The target is an RNA demethylase, or possibly one domain of it, from an unclassified virus of the class Caudoviricetes. The binder is a nanobody of 116 residues.

Target sequence: MPERSPLSEIFCRNTTIAAMERALGVSNIDPKHVDCWANRYRVGERIAPHRDSSGSVQFIVCLKAPIDLTSGGILHLKVADALFPCPLTPGDALLWEATSIEHWTTPLVATQHEPTPERITLVGRYYL

Starting binder: QVQLVESGGGLVRTGGSLRLSCAASGSNLLKSNVKWYRQAPGLQREWIATIYPGGNAFYASSVEGRFTGSRENEETVYLYLNNLEPEDTAVYYCEVTPSYSIDFYWGQGTQVTVSS

Numbering runs sequentially along each chain and follows no antibody scheme. The site centers on the target strand from Val34 to Tyr41 and the loop that continues to Ser54, with the N-terminal region to one side. Every structure and effect on binding described here comes from computation, not experiment.

## Mutant 1: Asn56 to Asp

The binder's Asn56, in CDR2, only grazes the target loop from His50 to Ser53. With Asp in place, predicted binding is stronger than for the starting design. Asp56 hydrogen bonds to both the side chain and backbone of target Ser53, which probably outweighs the like charge of nearby Asp52. This becomes the working design.

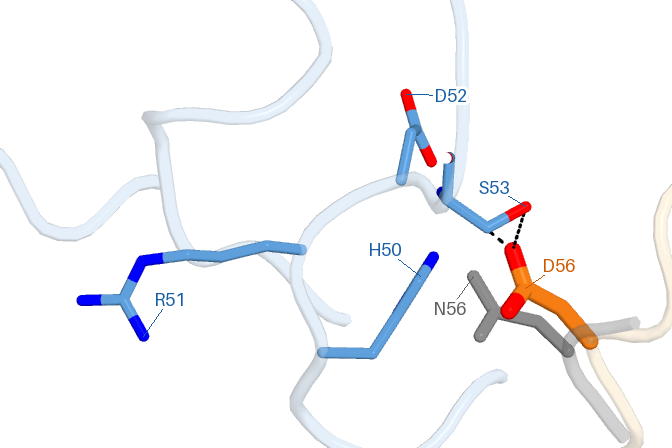
Asn56 to Asp beside target His50 to Ser53, with the old side chain gray, the new one orange and target residues blue. The close-ups each come from a single predicted structure, whose polar contacts are dashed; a bond that most other predictions lack is treated as absent in the text.

## Mutant 2: Gly54 to Leu, Tyr100 to Phe

Gly54 hardly touches target Ser53. Tyr100, in CDR3, packs against target Pro2, Ser8 and Cys36 and hydrogen bonds with Ser5, Val34 and Cys36. Together, the substitutions are predicted to be detrimental to binding. Leu54 makes a backbone hydrogen bond to Ser53, while Phe100 reaches Met1 but loses the Val34 bond. Either substitution could be responsible, and neither is kept.

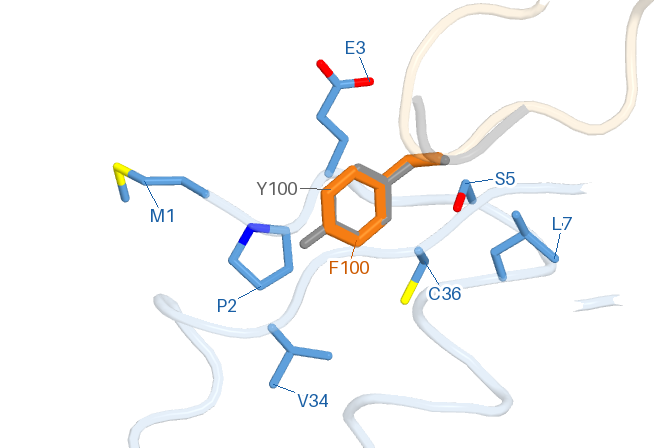
Tyr100 to Phe, with target Met1, Pro2, Ser5, Val34 and Cys36.

## Mutant 3: Thr97 to Tyr

Thr97, in CDR3, sits at the edge of contact with target Ala38. With Tyr here, binding is expected to fall sharply. The ring packs against target Arg40, but binder Tyr100 loses its contacts with Ser5, Ser8 and Val34. In this background, fitting the larger residue seems to disturb the rest of CDR3. The working design stands.

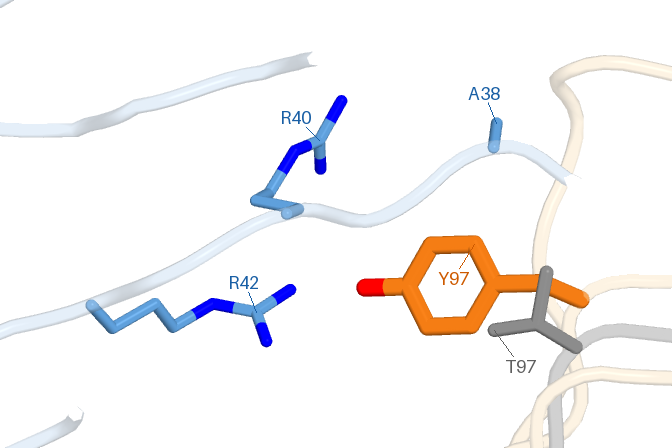
Thr97 to Tyr near target Ala38, Arg40 and Arg42.

## Mutant 4: Thr50 to Asn, Glu95 to Thr

Thr50 skims target Glu45, and Glu95 forms a salt bridge with target Arg42. With both replaced, modelled binding is far weaker. The complex cannot be placed reliably, so new contacts are unknown. Removing the charge that pairs with Arg42 is a plausible cause, though not an isolated one. Both substitutions are dropped.

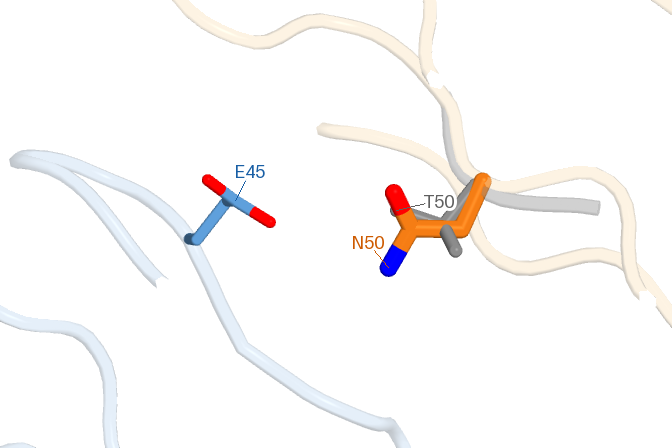
Thr50 to Asn near target Glu45, with the mutant laid onto the earlier design's pose.

## Mutant 5: Phe58 to Met

Phe58, in CDR2, rests on target Ile47, Ala48 and His50. Met is predicted to be highly detrimental here. It retains Ile47 and Ala48 but loses His50, and binder Tyr52 and Tyr100 each give up some packing. A flexible chain probably covers this patch less well than a flat ring, so Phe stays.

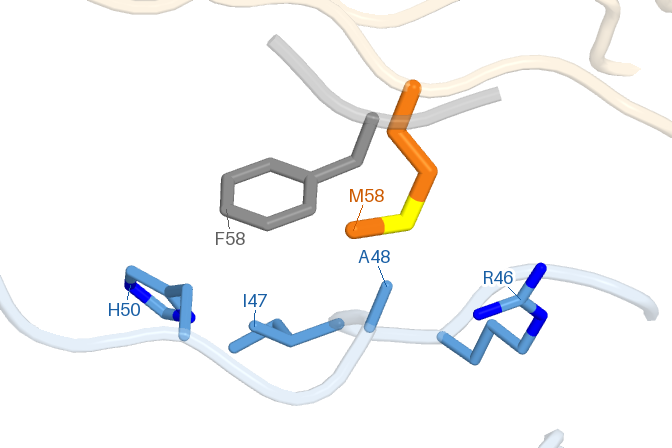
Phe58 to Met against target Ile47, Ala48 and His50.

## Mutant 6: Thr50 to Ser, Ser101 to Ile

Both residues are marginal contacts, Thr50 with target Glu45 and Ser101 with target Leu7 and Ala38. Once they are substituted, binding is expected to decrease greatly. No dependable pose emerges, so contacts cannot explain the loss or assign it to either position. The pair is discarded.

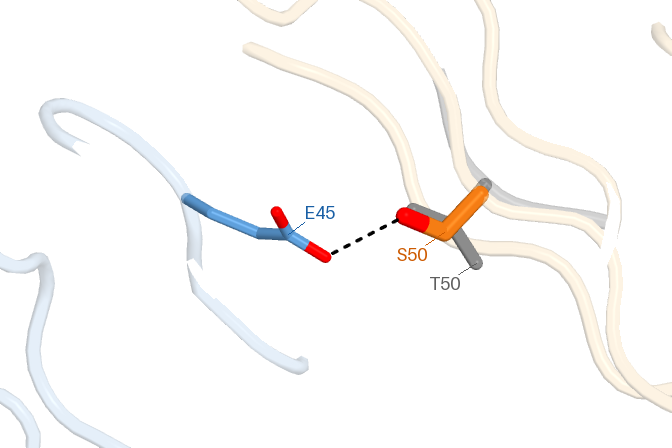
Thr50 to Ser beside target Glu45.

## Mutant 7: Phe58 to Tyr

This substitution adds a hydroxyl to the ring lying on target Ile47, Ala48 and His50. With it in place, predicted binding is much weaker. Tyr58 keeps that packing and hydrogen bonds to His50, but target Arg46 loses its contact with binder Trp47 and its salt bridge with binder Glu64. Accommodating the hydroxyl may shift the neighboring framework, costing more than the new bond returns. Phe is retained.

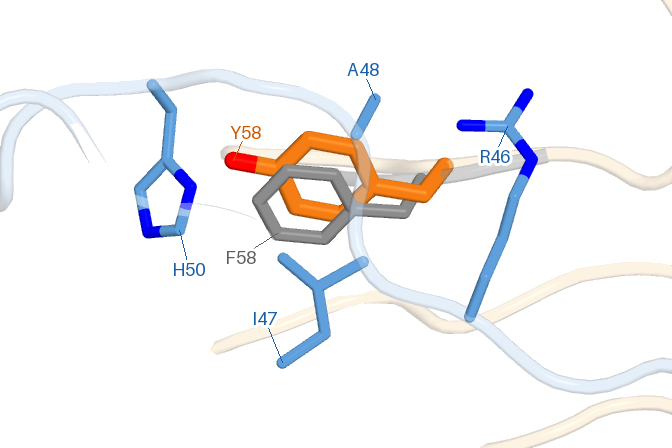
Phe58 to Tyr, with target Arg46, Ile47, Ala48 and His50.

## Mutant 8: Glu95 to Asp, Phe104 to Tyr

Glu95 pairs with target Arg42, while Phe104 packs against target Asn39 and Arg40. Applied together, these conservative substitutions are predicted to be very detrimental, and no trustworthy pose results. Asp keeps the charge but may be too short to reach Arg42, although Tyr104 could also contribute. Neither carries forward.

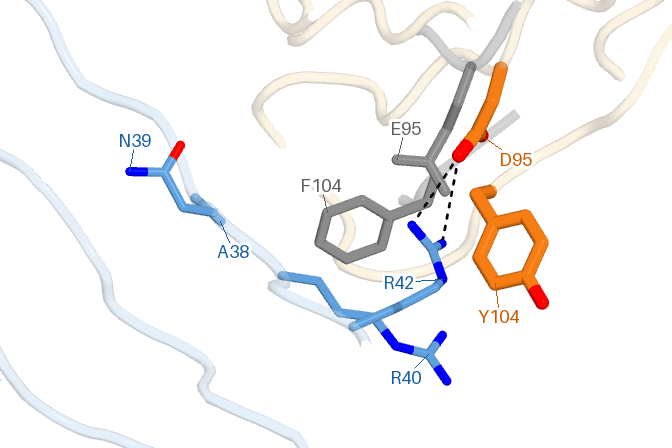
Glu95 to Asp and Phe104 to Tyr near target Ala38, Asn39, Arg40 and Arg42.

## Mutant 9: Asn33 to Tyr, Tyr59 to Phe

Asn33, in CDR1, touches target Trp37 and hydrogen bonds to Asn39 and the Ala38 backbone. Tyr59 bonds through its backbone to target Arg46. For this mutant, binding is expected to decrease. Phe59 preserves its bond, whereas Tyr33 packs against Trp37 and Asn39 and keeps only the Asn39 bond. The ring may be too bulky, but its effect is not isolated. The working design is unchanged.

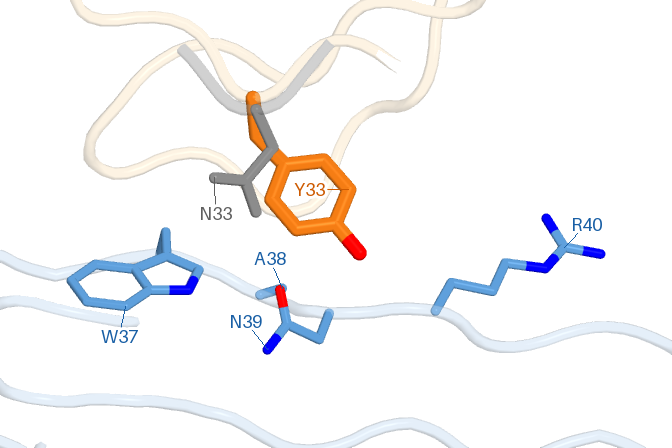
Asn33 to Tyr over target Trp37, Ala38 and Asn39.

## Mutant 10: Tyr52 to Gln, Tyr100 to Phe

Tyr52 packs against target Asn39 and Ile47 and hydrogen bonds to Asn39. Tyr100 lies against target Pro2, Ser8 and Cys36, bonding with Ser5, Val34 and Cys36. With both substitutions in place, modelled binding is stronger. Gln52 contacts Trp37 instead. Phe100 gives up the Ser5 and Val34 bonds but adds packing with Leu7 and Cys12, a nonpolar setting that may suit it. Since Phe100 also appears in the unfavorable mutant 2, the credit belongs to the pair, and both join the working design.

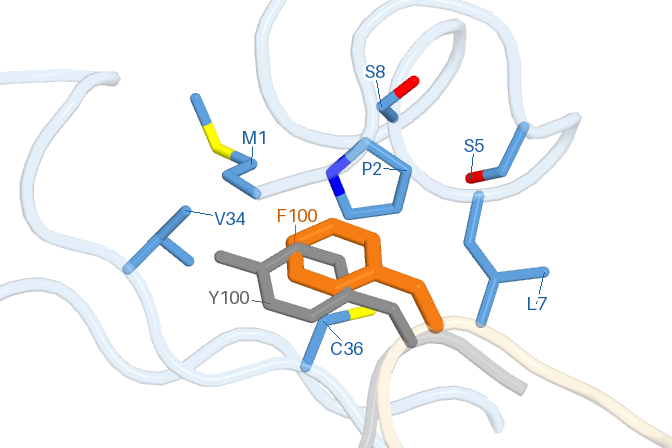
Tyr100 to Phe among target Pro2, Leu7, Ser8, Val34 and Cys36.

## Mutant 11: Asn33 to Ile

Asn33 still contacts target Trp37 and hydrogen bonds to Ala38 and Asn39. Ile is predicted to be roughly neutral for binding. It loses both bonds and packs against Trp37 and Asn39, so nonpolar contact apparently compensates for polar contact. With no clear gain, the working design keeps Asn.

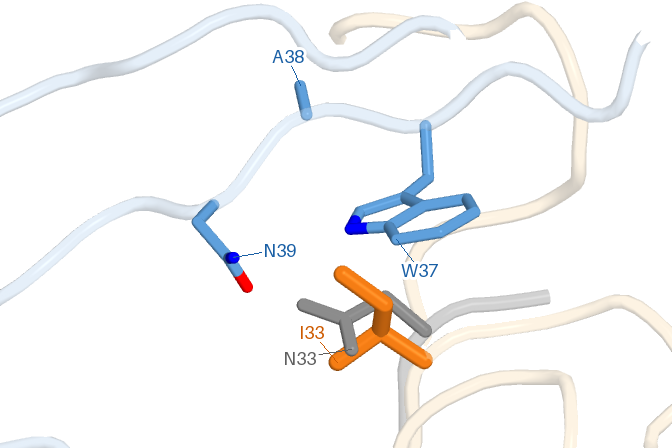
Asn33 to Ile beside target Trp37, Ala38 and Asn39.

## Mutant 12: Lys35 to Trp, Phe58 to Met

Lys35 forms a salt bridge with target Glu45 and bonds to the Arg40 backbone, close to the like charge of Arg42. Phe58 covers target Ile47, Ala48 and His50. With both replaced, binding is expected to drop steeply. Trp35 packs against Asn39 and Arg40 without the salt bridge, binder Tyr37 loses its bonds to Arg42 and Glu45, and Met58 holds only Ile47. Met58 already fares badly alone, so the share due to Trp35 is uncertain. Both are dropped.

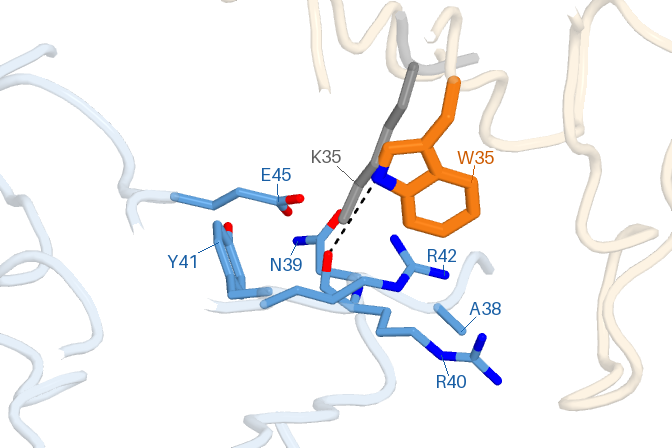
Lys35 to Trp near target Asn39, Arg40, Arg42 and Glu45.

## Mutant 13: Asn33 to Ile, Thr97 to Tyr

Asn33 touches target Trp37 and bonds to Ala38 and Asn39, while Thr97 now packs against Ala38. With the two substitutions in place, predicted binding is stronger. Ile33 packs against Trp37 and Asn39, and Tyr97 lies along Ala38 to Arg40, hydrogen bonding to the Arg40 backbone. Binder Lys31 and Pro53 gain backbone bonds to target Trp37 and Arg125, respectively.

Ile33 alone is neutral and Tyr97 alone is very unfavorable in an earlier background. The ring's fit therefore seems to depend on Ile33, on the intervening Gln52 and Phe100, or on both. The pair is carried forward.

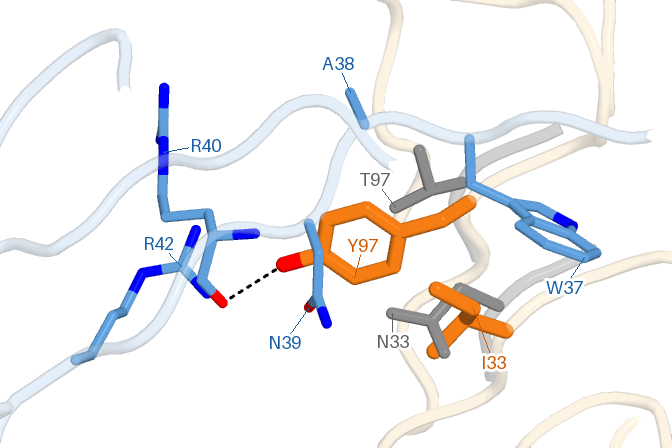
Asn33 to Ile and Thr97 to Tyr along target Trp37 to Arg40.

## Mutant 14: Ser99 to Gly

Ser99, in CDR3, packs against target Trp37. Gly is predicted to be strongly detrimental. It only brushes Leu7, Cys36 and Trp37, and the backbone bonds from binder Lys31 and Pro53 disappear. Losing the side chain probably removes support for Trp37 and loosens CDR3. Ser stays.

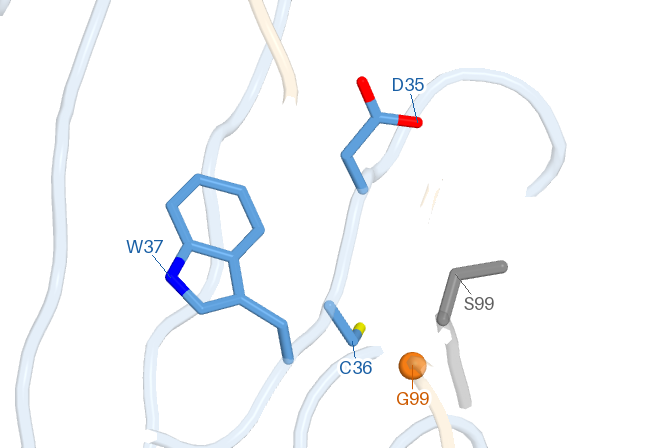
Ser99 to Gly beside target Asp35, Cys36 and Trp37.

## Mutant 15: Gly55 to Val

Gly55 makes only glancing contact with target Ser53. Once it becomes Val, binding is expected to decrease. Val55 packs against His50, but binder Asp56 loses its bond to the Ser53 backbone and Thr50 loses one to Glu45. A branched residue may reshape this CDR2 turn, and Gly is kept.

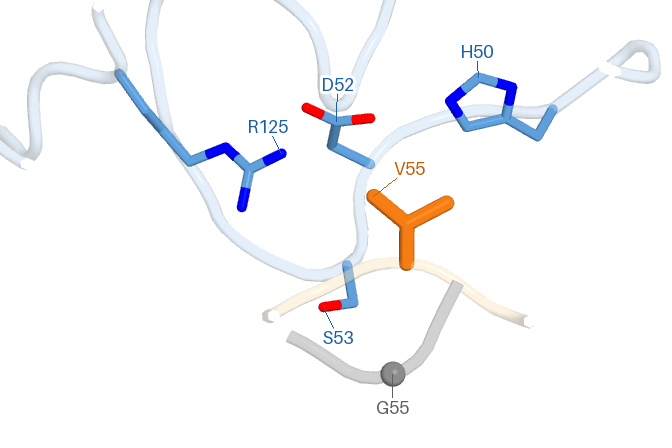
Gly55 to Val near target His50, Asp52 and Ser53.

## Mutant 16: Gly54 to Ser

Gly54 now hydrogen bonds through its backbone to target Ser53. With Ser in place, modelled binding is about the same. The new residue scarcely meets target Ser53 and Ser54. Binder Pro53 loses its Arg125 bond while Lys31 gains a salt bridge with target Asp35, perhaps an even trade. The substitution is not adopted.

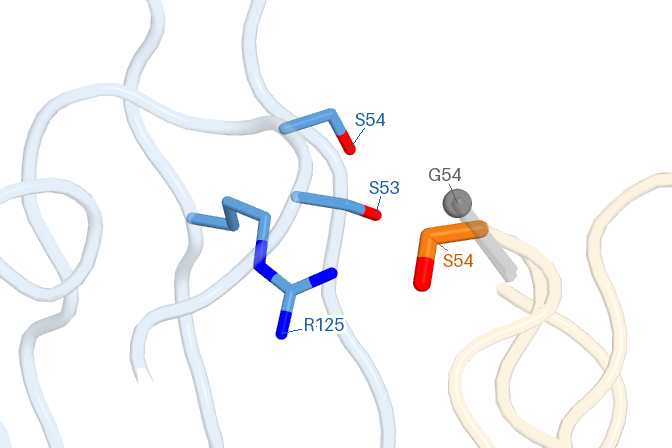
Gly54 to Ser near target Ser53, Ser54 and Arg125.

## Mutant 17: Ile33 to Thr

Ile33 packs against target Trp37 and Asn39. Thr is predicted to be severely detrimental. It barely reaches either residue, and binder Lys31, Lys35 and Thr50 each lose a hydrogen bond. Thr seems to supply neither the packing of Ile nor the bonds of Asn, so Ile remains.

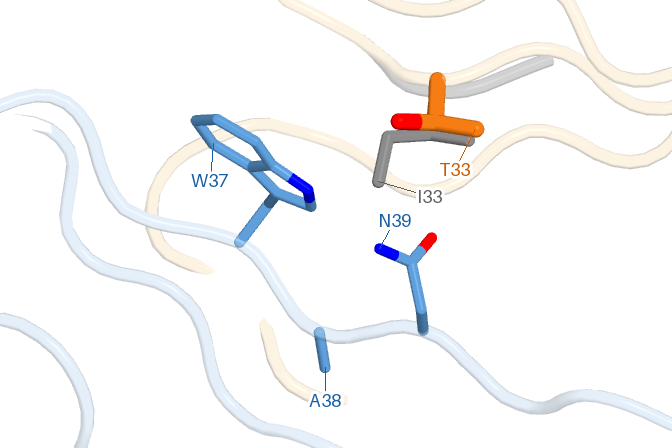
Ile33 to Thr beside target Trp37, Ala38 and Asn39.

## Mutant 18: Thr50 to Ser, Phe104 to Tyr

Thr50 now hydrogen bonds to target Glu45, and Phe104 packs against target Ala38 and Arg40. With both substituted, binding is expected to decrease. Ser50 loses the bond, Tyr104 retains only Arg40, and binder Ile102 leaves target Leu7. Either substitution may loosen the fit, and neither is kept.

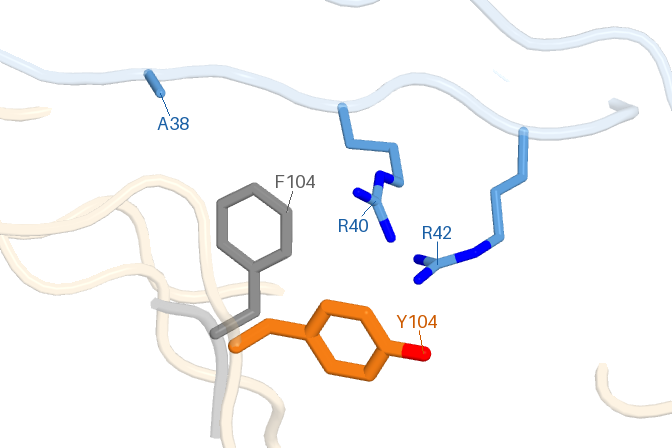
Phe104 to Tyr near target Ala38, Arg40 and Arg42.

## What the predictions favor

The best design is mutant 13, carrying Asn33 to Ile, Tyr52 to Gln, Asn56 to Asp, Thr97 to Tyr and Tyr100 to Phe. Its interface is modelled with confidence, and its predicted binding is far stronger than at the start.

Final binder: QVQLVESGGGLVRTGGSLRLSCAASGSNLLKSIVKWYRQAPGLQREWIATIQPGGDAFYASSVEGRFTGSRENEETVYLYLNNLEPEDTAVYYCEVYPSFSIDFYWGQGTQVTVSS

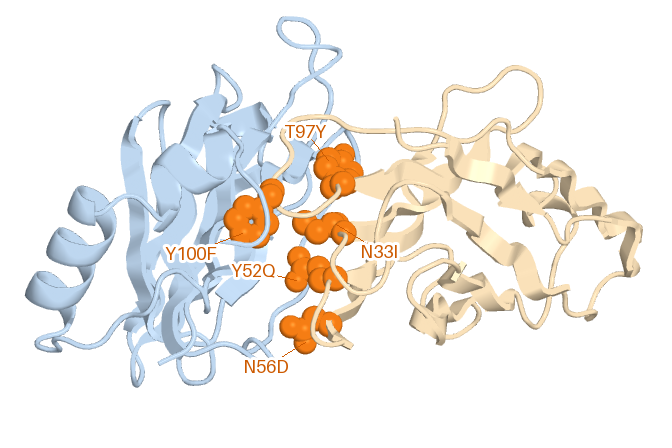
The final complex, with the target pale blue, the binder pale orange and side chains that differ from the start as orange spheres.

Along the target strand from Trp37 to Arg40, the predictions favor close packing and backbone hydrogen bonds, supplied by binder Ile33, Tyr97, Ser99 and Phe104. Tyr97 is favored only in the later background. The target's N-terminal region and Cys36 take an aromatic ring at binder position 100, with Ile102 against Leu7.

The charged target loop is matched by complementary charges: binder Lys35 for Glu45, Glu95 for Arg42 and Glu64 for Arg46. Further along, the models prefer Phe58 over target Ile47, Ala48 and His50, and Asp56 as a hydrogen bond partner for Ser53.

The clearest things to avoid are Met or Tyr at binder position 58, Thr at 33, Gly at 99 and Val at 55. Substitutions at 35, 50, 95 and 104 also lower predicted binding, though all are tested only in pairs. A new contact is not favored when it comes at the cost of established ones nearby.